Client: Which surface of the Streptomyces SseB protein N-terminal domain-containing protein does this nanobody cover?

The target sequence is MGFDEEWGRLRVDASRRHASSAPSDEAAGPPAADAPTAAREAALNRLADFRSRLLLVPLDGREGLWTVELGGLDWICAFSDEEALARFAVARGEGDREWTYRRVVGARLLDDVIPALTFPCGVAMNAAGPEGMVLPPLRGIVPDAAALDGAAA

The starting nanobody is DVQLVESGGGLVQPGGSLRLSCAASGRTSSNDTMGWFRQAPGKEREFVVAITHRGRTIDAVSLEGRFTISRDNAKNTVYLQINSLRPEDTAVYYCASIRKGWYDEAGDEDSYDYWGQGTLVTVSS

Here is the predicted structure of the unmutated complex.
């Protein structure tokens, strides 16, 4: 059974169980005036760009999801290409490790993969490289059911 | 490594109630999913219930809601409340944990990384 087939089937089912699509943009936004700031607009554009990109997502030795813990939270490390992954591996002192990975669209990571995990998880794109970015598991970034600040019933 | 120690088993009469405890120590994480399994004599081990980081529970459908799991993160302890005990609930009850798991793996014993040694529950008149 291939990784793509398992990921697609299982993660799509978990995403449907959340049944939430309402975005929430409460992160450091401006006051209740309706005009967006340049900083907020840039953040939304970066998120939209991430969601459209095809990314390399490393696997652990059991063909499962490789994650790192930082700041009390787990992170999926996603990479725009093999050079970005290699740079990260060297920075960690793991350049000689055999890195396997799958290609996953950013929107699927946020909407399907992360909600299927039993623990809160963010995404770090191109860590240890230029133009790195982090996407914490918050409302407006991941579905509410997977967000640290999601509504509790 | 994580160490799991169950307690609270014993002999009870049908219709009674029992609360099992599972104390976790070592390299524990609040992100761990904790589960309860049981094995009756001569049968395969079966899933009972699990609880995730956010407190969501996953129950074995066949057990009719008589089993309730809760967790106390301050004590690194998980509890299994068993109500309306029946003779068929006689089993060794095991606590287990998954690090960095998936919701659809919570009922699969092969996905659990750490196991306790079990506590015996006997239901007899």
């Amino acid at each position: 059974m291939g990784f793509d087939e398992e990921w697609g089937r299982l993660r799509v089912d978990a995403s449907r169980r959340h049944a939430s699509s309402a975005p929430s943009d409460e992160a450091a936004g401006p006051p209740a005036a309706d005009a967006p700031t340049a900083a907020r607009e840039a953040a939304l554009n970066r998120l939209a760009d991430f969601r459209s990109r095809l990314l390399l997502v490393p696997l652990d030795g059991r063909e499962g999801l490789w994650t790192v813990e930082l700041g009390g939270l787990d992170w999926i490390c996603a990479f725009s290409d093999e050079e970005a992954l290699a740079r990260f591996a060297v920075a960690r002192g793991e350049g000689d490790r055999e890195w396997t990975y799958r290609r996953v669209v950013g929107a699927r990571l946020l909407d399907d993969v992360i909600p299927a995990l039993t623990f809160p998880c963010g995404v770090a794109m191109n860590a240890a490289g230029p133009e790195g970015m982090v996407l914490p598991p918050l409302r407006g970034i991941v579905p509410d059911a997977a967000a640290l600040d999601g509504a509790a019933a | 490594d994580v160490q799991l120690v169950e307690s609270g088993g014993g002999l009870v009469q049908p219709g009674g109630s029992l609360r099992l405890s599972c104390a976790a120590s070592g390299r524990t994480s609040s992100n761990d999913t904790m589960g309860w399994f049981r094995q009756a004599p001569g049968k395969e081990r079966e899933f009972v219930v699990a609880i995730t980081h956010r407190g969501r529970t996953i129950d074995a459908v066949s057990l009719e809601g008589r089993f309730t799991i809760s967790r106390d993160n301050a004590k690194n302890t998980v509890y299994l409340q068993i109500n309306s005990l029946r003779p068929e609930d006689t089993a060794v009850y095991y606590c287990a944990s998954i690090r960095k798991g998936w919701y659809d793996e919570a009922g699969d014993e092969d996905s659990y990384d750490y196991w306790g040694q079990g506590t015996l529950v006997t239901v007899s008149s």

Consultant: The modelled site is mostly loops and short helical stretches in the target's C-terminal half. All structures, and all verdicts on whether binding rises, falls or holds, are computed rather than measured. Numbering runs sequentially along each chain, without an antibody scheme.

Client: What happens with tyrosine in place of Gly101, in the binder's CDR3?

Consultant: The starting design has no reliable placement, so the glycine's contacts are unknown. This candidate scores below it and is dropped. It cannot be placed either, leaving the reason unclear.

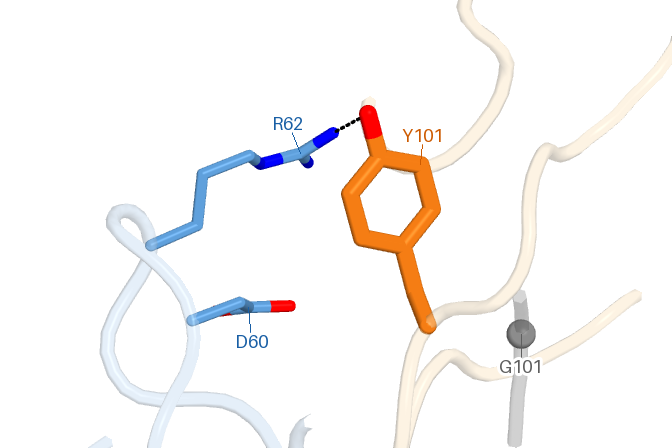
Tyrosine (orange, new) in place of Gly101 (gray, old), with target Asp60 and Arg62 (blue) and the old binder laid onto the new pose. Here and below, any dashes link polar atoms that lie close in one sampled model; only those that persist from model to model count as bonds in the text.

Client: And threonine in place of Asn31 in CDR1, with leucine in place of Tyr103 in CDR3?

Consultant: Again, the old contacts are unknown. The modelled interaction gets much stronger, making this the current lead. Thr31 rests against target Pro120, while Leu103 lies against target Ala116, Leu117 and Thr118, its backbone hydrogen-bonded to that of Ala116. Leucine may suit this largely nonpolar stretch, but the mutations share the credit.

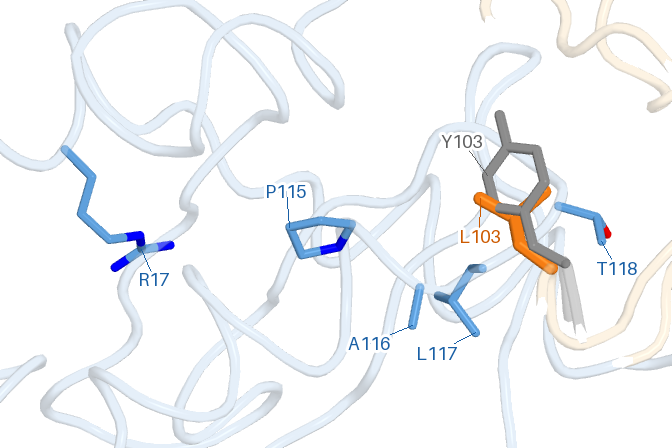
Leucine in place of Tyr103, with target Ala116, Leu117 and Thr118.

Client: What about glutamine in place of His53 and serine in place of Arg56, both in CDR2?

Consultant: His53 leans on target Pro120, and Arg56 grazes target Pro115. The candidate scores far below the current lead and has no dependable pose. Losing a ring against the proline may matter, though the serine could also contribute.

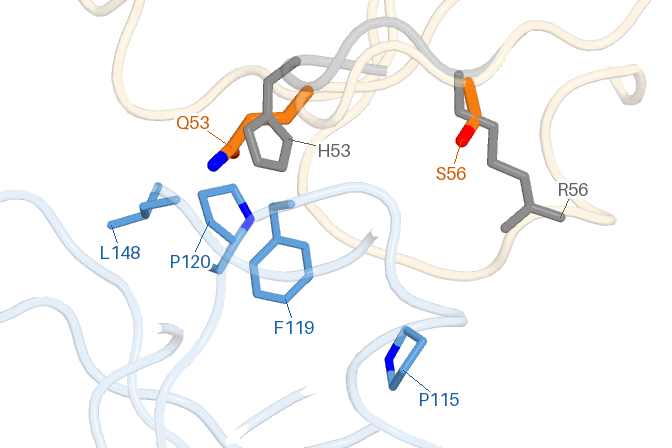
Glutamine in place of His53 and serine in place of Arg56, laid onto the earlier pose, with target Pro115 and Pro120.

Client: Suppose we put leucine in place of Thr31 and phenylalanine in place of Trp102?

Consultant: Thr31 touches target Pro120, and Trp102, in CDR3, covers a hydrophobic patch of target Leu65, Val113, Ala116 and Leu117. The modelled interaction gets much weaker, and the binder's placement becomes uncertain. Phenylalanine may be too small for that patch, but its effect isn't isolated.

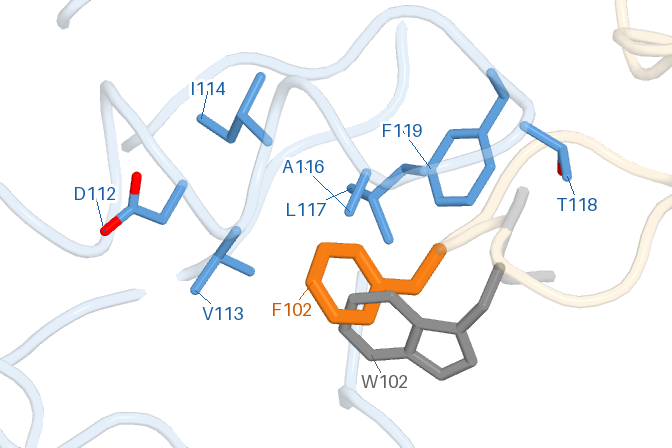
Phenylalanine in place of Trp102, laid onto the earlier pose, with target Val113, Ala116 and Leu117.

Client: How about isoleucine in place of Thr52 and tryptophan in place of His53?

Consultant: In CDR2, Thr52 has no lasting contact, and His53 meets target Pro120. This pair scores above the current lead and is carried forward. Ile52 reaches target Thr118, and Trp53 spreads across target Phe119, Pro120, Ala146, Ala147 and Leu148. The broader nonpolar contact plausibly outweighs the losses: binder Thr33 and Arg54 give up hydrogen bonds to the backbones of target Thr118 and Gly150, respectively, and binder Ile98 leaves Thr118.

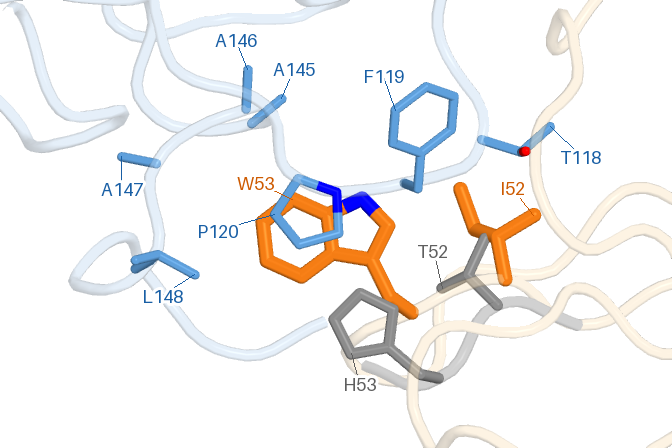
Isoleucine in place of Thr52 and tryptophan in place of His53, with target Thr118, Pro120 and Leu148 and the old binder laid onto the new pose.

Client: What of arginine in place of Gly101 and valine in place of Glu105?

Consultant: Gly101 hydrogen-bonds through its backbone to target Thr118, while Glu105, also in CDR3, has no consistent partner. The result scores far below the current lead, with no trustworthy pose. Arginine might disturb the close backbone approach, but either mutation could be responsible.

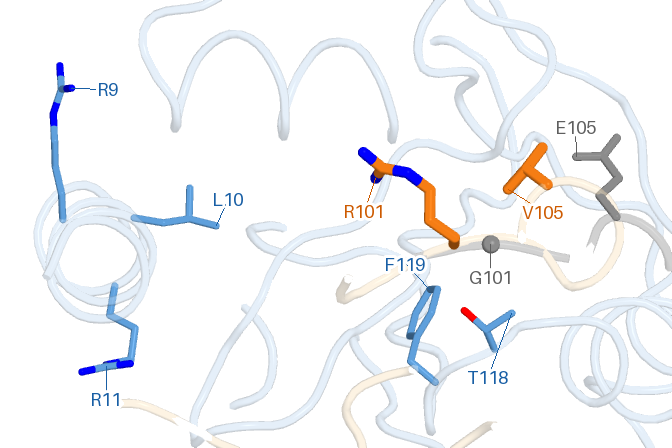
Arginine in place of Gly101 and valine in place of Glu105, with target Arg9, Arg11 and Thr118.

Client: And glutamate in place of Arg56, with glutamine in place of Gly101?

Consultant: Arg56 now just brushes target Ala153, and Gly101 bonds to target Thr118. The modelled interaction is essentially unchanged, so the current lead stays. Gln101 keeps the backbone bonds and Glu56 finds no steady partner. Binder Arg54 gains contact with target Ala145 but loses its packing against Gly150 and its bond to the Ala151 backbone. Position 101 apparently can accept a side chain.

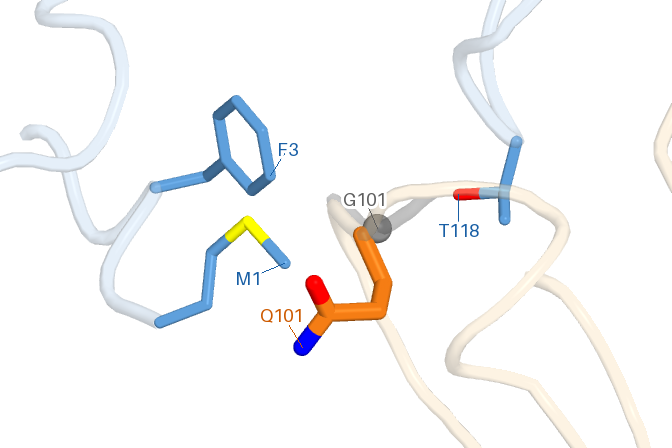
Glutamine in place of Gly101, with target Met1, Phe3 and Thr118.

Client: How does tyrosine in place of Gly101 fare in the current lead?

Consultant: Here the glycine has those backbone bonds to target Thr118. With tyrosine, the modelled interaction gets much weaker and no clear pose emerges. Since glutamine is tolerated, the bulky, rigid ring may be the trouble.

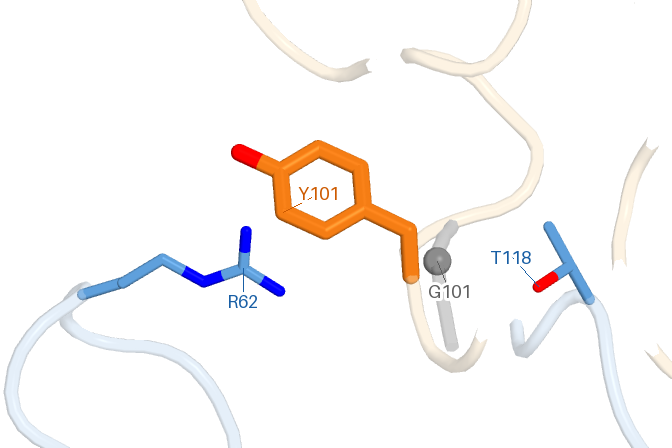
Tyrosine in place of Gly101, with target Arg62 and Thr118.

Client: What if we restore histidine in place of Trp53 and tyrosine in place of Leu103?

Consultant: Trp53 spans target Phe119, Pro120 and Ala146 through Leu148; Leu103 covers target Ala116 through Thr118. This candidate falls far below the current lead. His53 touches only target Thr118 through Pro120, and Tyr103 keeps its backbone bond but contacts only Ala116. Binder Thr33 gains a hydrogen bond to target Thr118, which seemingly cannot repay the lost packing.

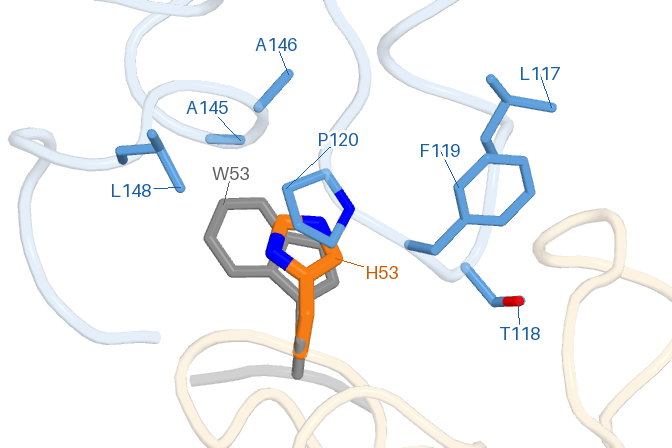
Histidine in place of Trp53, with target Phe119, Pro120, Ala146 and Leu148.

Client: And tyrosine in place of Leu103, with threonine in place of Asp104?

Consultant: Leu103 lies along target Ala116 through Thr118, while its neighbour Asp104 makes no stable contact. The modelled interaction is much weaker. Tyr103 again holds only Ala116, and Thr104 stays unengaged. Although binder Trp53 gains target Thr118 and binder Arg54 bonds to the backbone of target Gly150, the reduced coverage at 103 probably costs more. Removing the aspartate may matter too.

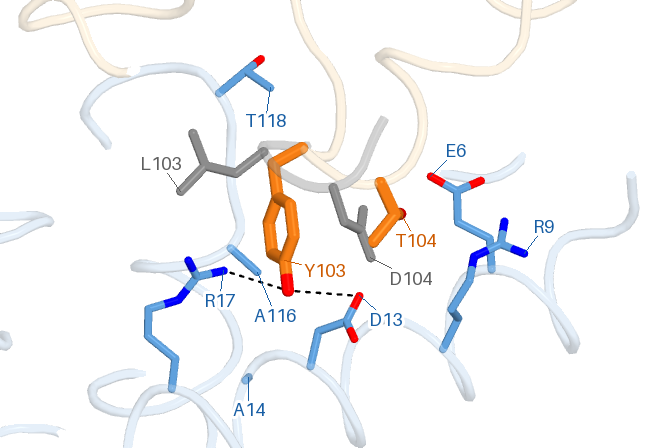
Tyrosine in place of Leu103 and threonine in place of Asp104, with target Arg9, Arg17, Ala116 and Thr118.

Client: What does tryptophan in place of Glu105 do?

Consultant: Glu105 has no regular contact with the target. The candidate scores far below the current lead. Trp105 finds no partner either, and binder Trp102 loses contact with target Leu10. The contacts hardly explain so large a drop; altered charge or loop shape might.

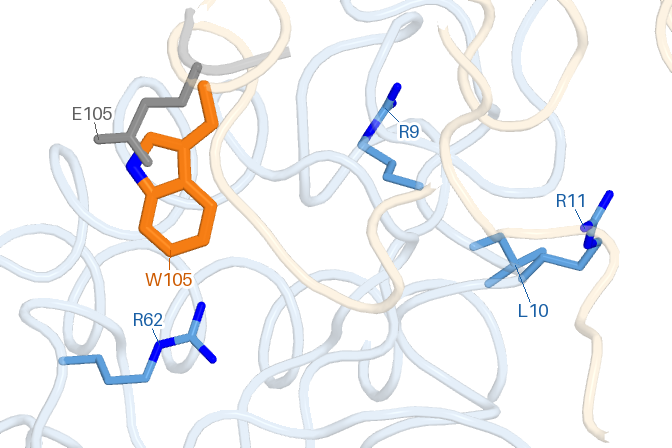
Tryptophan in place of Glu105, with target Arg9, Leu10, Arg11 and Arg62.

Client: And isoleucine in place of Ala106?

Consultant: This CDR3 alanine also has no regular contact. The modelled interaction gets stronger, and the candidate becomes the current lead. Ile106 settles against target Thr118, and binder Arg54 gains packing against target Ala145. The larger, branched side chain probably bridges a gap that alanine cannot.

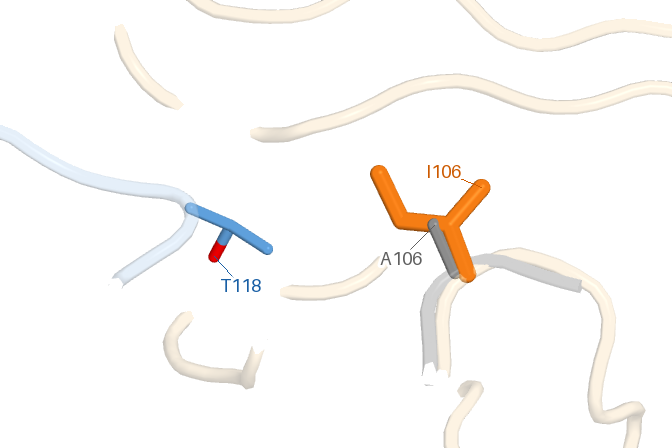
Isoleucine in place of Ala106, with target Thr118.

Client: What about leucine in place of both Thr31 and Trp102?

Consultant: Thr31 sits against target Pro120, and Trp102 against target Leu65, Val113, Ala116 and Leu117. The pair scores below the current lead. Leu31 keeps the proline contact, but Leu102 only skims target Ala116 through Thr118. Uncovering the hydrophobic patch is the likelier cause.

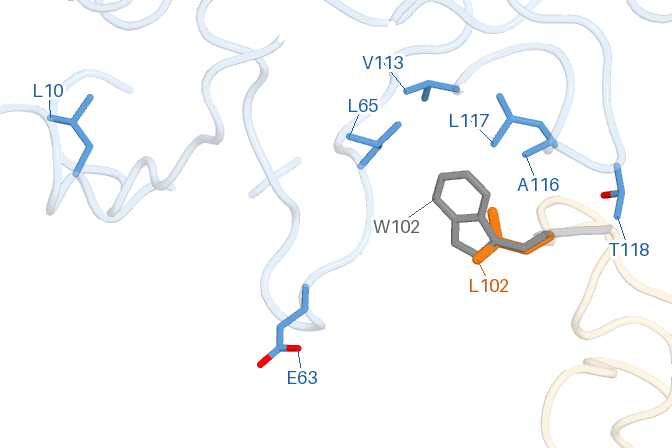
Leucine in place of Trp102, with target Leu65, Val113, Ala116 and Leu117.

Client: And asparagine in place of Thr31, with histidine in place of Trp53?

Consultant: Both old residues touch target Pro120, and Trp53 also reaches Phe119, Ala146 and Leu148. The modelled interaction weakens. Both replacements keep Pro120 and His53 keeps Phe119, but the Ala146 and Leu148 contacts go, as does binder Arg54's packing against target Ala145. Histidine seems too small to span both target segments.

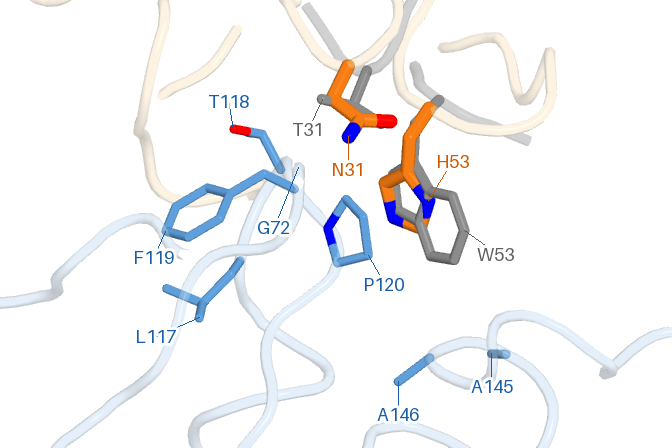
Asparagine in place of Thr31 and histidine in place of Trp53, with target Phe119, Pro120 and Ala146.

Client: What follows from aspartate in place of Thr33 and phenylalanine in place of Arg54?

Consultant: Thr33, in CDR1, lightly touches target Thr118. Arg54, in CDR2, hydrogen-bonds to the backbones of target Asp144 and Ala145 and rests against Ala145 and Gly150. This candidate scores far below the current lead and cannot be placed reliably. Phenylalanine's side chain cannot donate hydrogen bonds, which may explain it, though the added negative charge could also hurt.

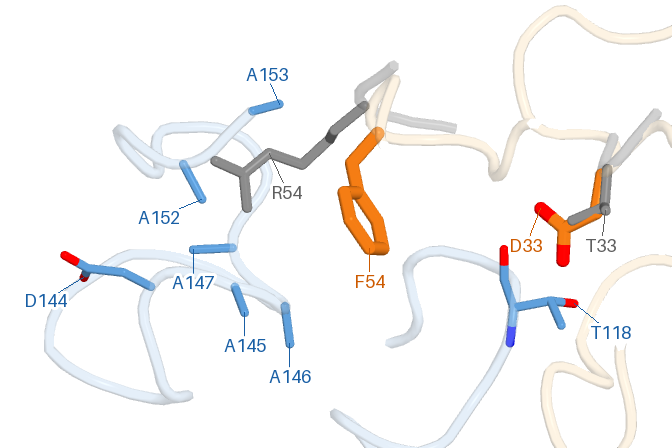
Aspartate in place of Thr33 and phenylalanine in place of Arg54, laid onto the earlier pose, with target Thr118, Asp144 and Ala145.

Client: How about alanine in place of Gly101 and tyrosine in place of Trp102?

Consultant: Gly101 bonds to target Thr118, and Trp102 covers the patch around target Val113. The modelled interaction gets weaker. Ala101 preserves the backbone bonds and binder Ile52 regains contact with Thr118, but Tyr102 misses Val113 while keeping the rest of the patch. The smaller, more polar ring is the likelier culprit, though it isn't tested alone.

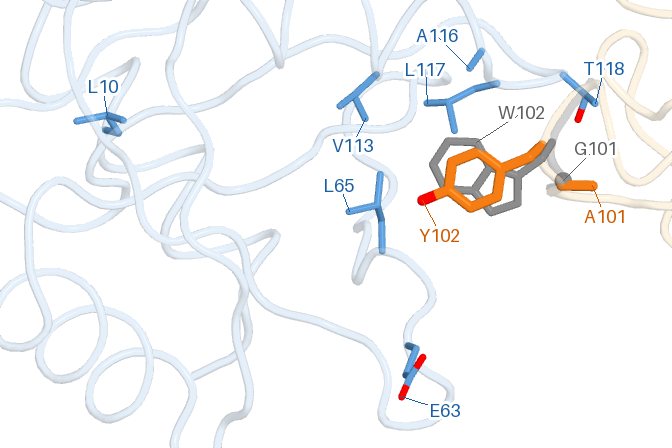
Alanine in place of Gly101 and tyrosine in place of Trp102, with target Leu65, Val113 and Thr118.

Client: Which design comes out best overall?

Consultant: The one with threonine in place of Asn31, isoleucine in place of Thr52, tryptophan in place of His53, leucine in place of Tyr103 and isoleucine in place of Ala106. It scores far above the start, with a confidently predicted interface.

Its sequence is DVQLVESGGGLVQPGGSLRLSCAASGRTSSTDTMGWFRQAPGKEREFVVAIIWRGRTIDAVSLEGRFTISRDNAKNTVYLQINSLRPEDTAVYYCASIRKGWLDEIGDEDSYDYWGQGTLVTVSS

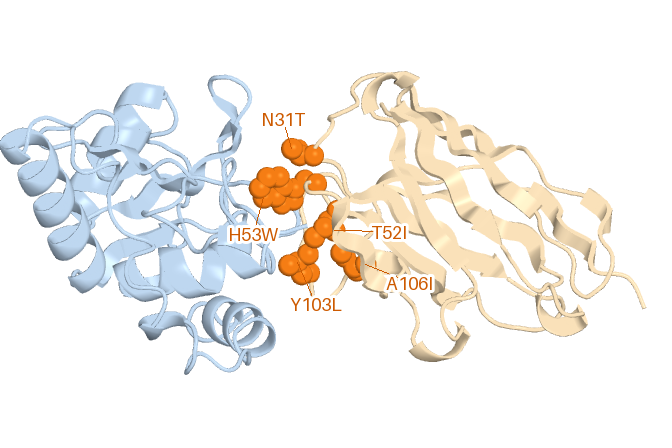
The whole final complex, with the target pale blue, the binder pale orange and side chains that differ from the start as orange spheres.

Client: So what does this target want from a binder?

Consultant: The predictions favor backbone pairing surrounded by nonpolar packing. Binder positions 101 and 103 hydrogen-bond to target Thr118 and Ala116, with aliphatic side chains at 103 and 106 covering that stretch. Tryptophan is favored at 102, for the patch around target Leu65 and Val113, and at 53, to bridge target Pro120 and Leu148. Binder Thr31 also meets that proline.

Polar contacts complete the modelled interface. Binder Arg54 bonds to the target backbone at Asp144 and Ala145. Binder Lys100, which is never varied, forms a salt bridge with target Asp74, hydrogen-bonds to Thr67 and lies against Phe119.

The predictions argue against tyrosine at binder position 101 and tryptophan at 105. Less certainly, because those mutations come in pairs, they also disfavor smaller residues at 53 or 102, tyrosine at 103 and giving up Arg54.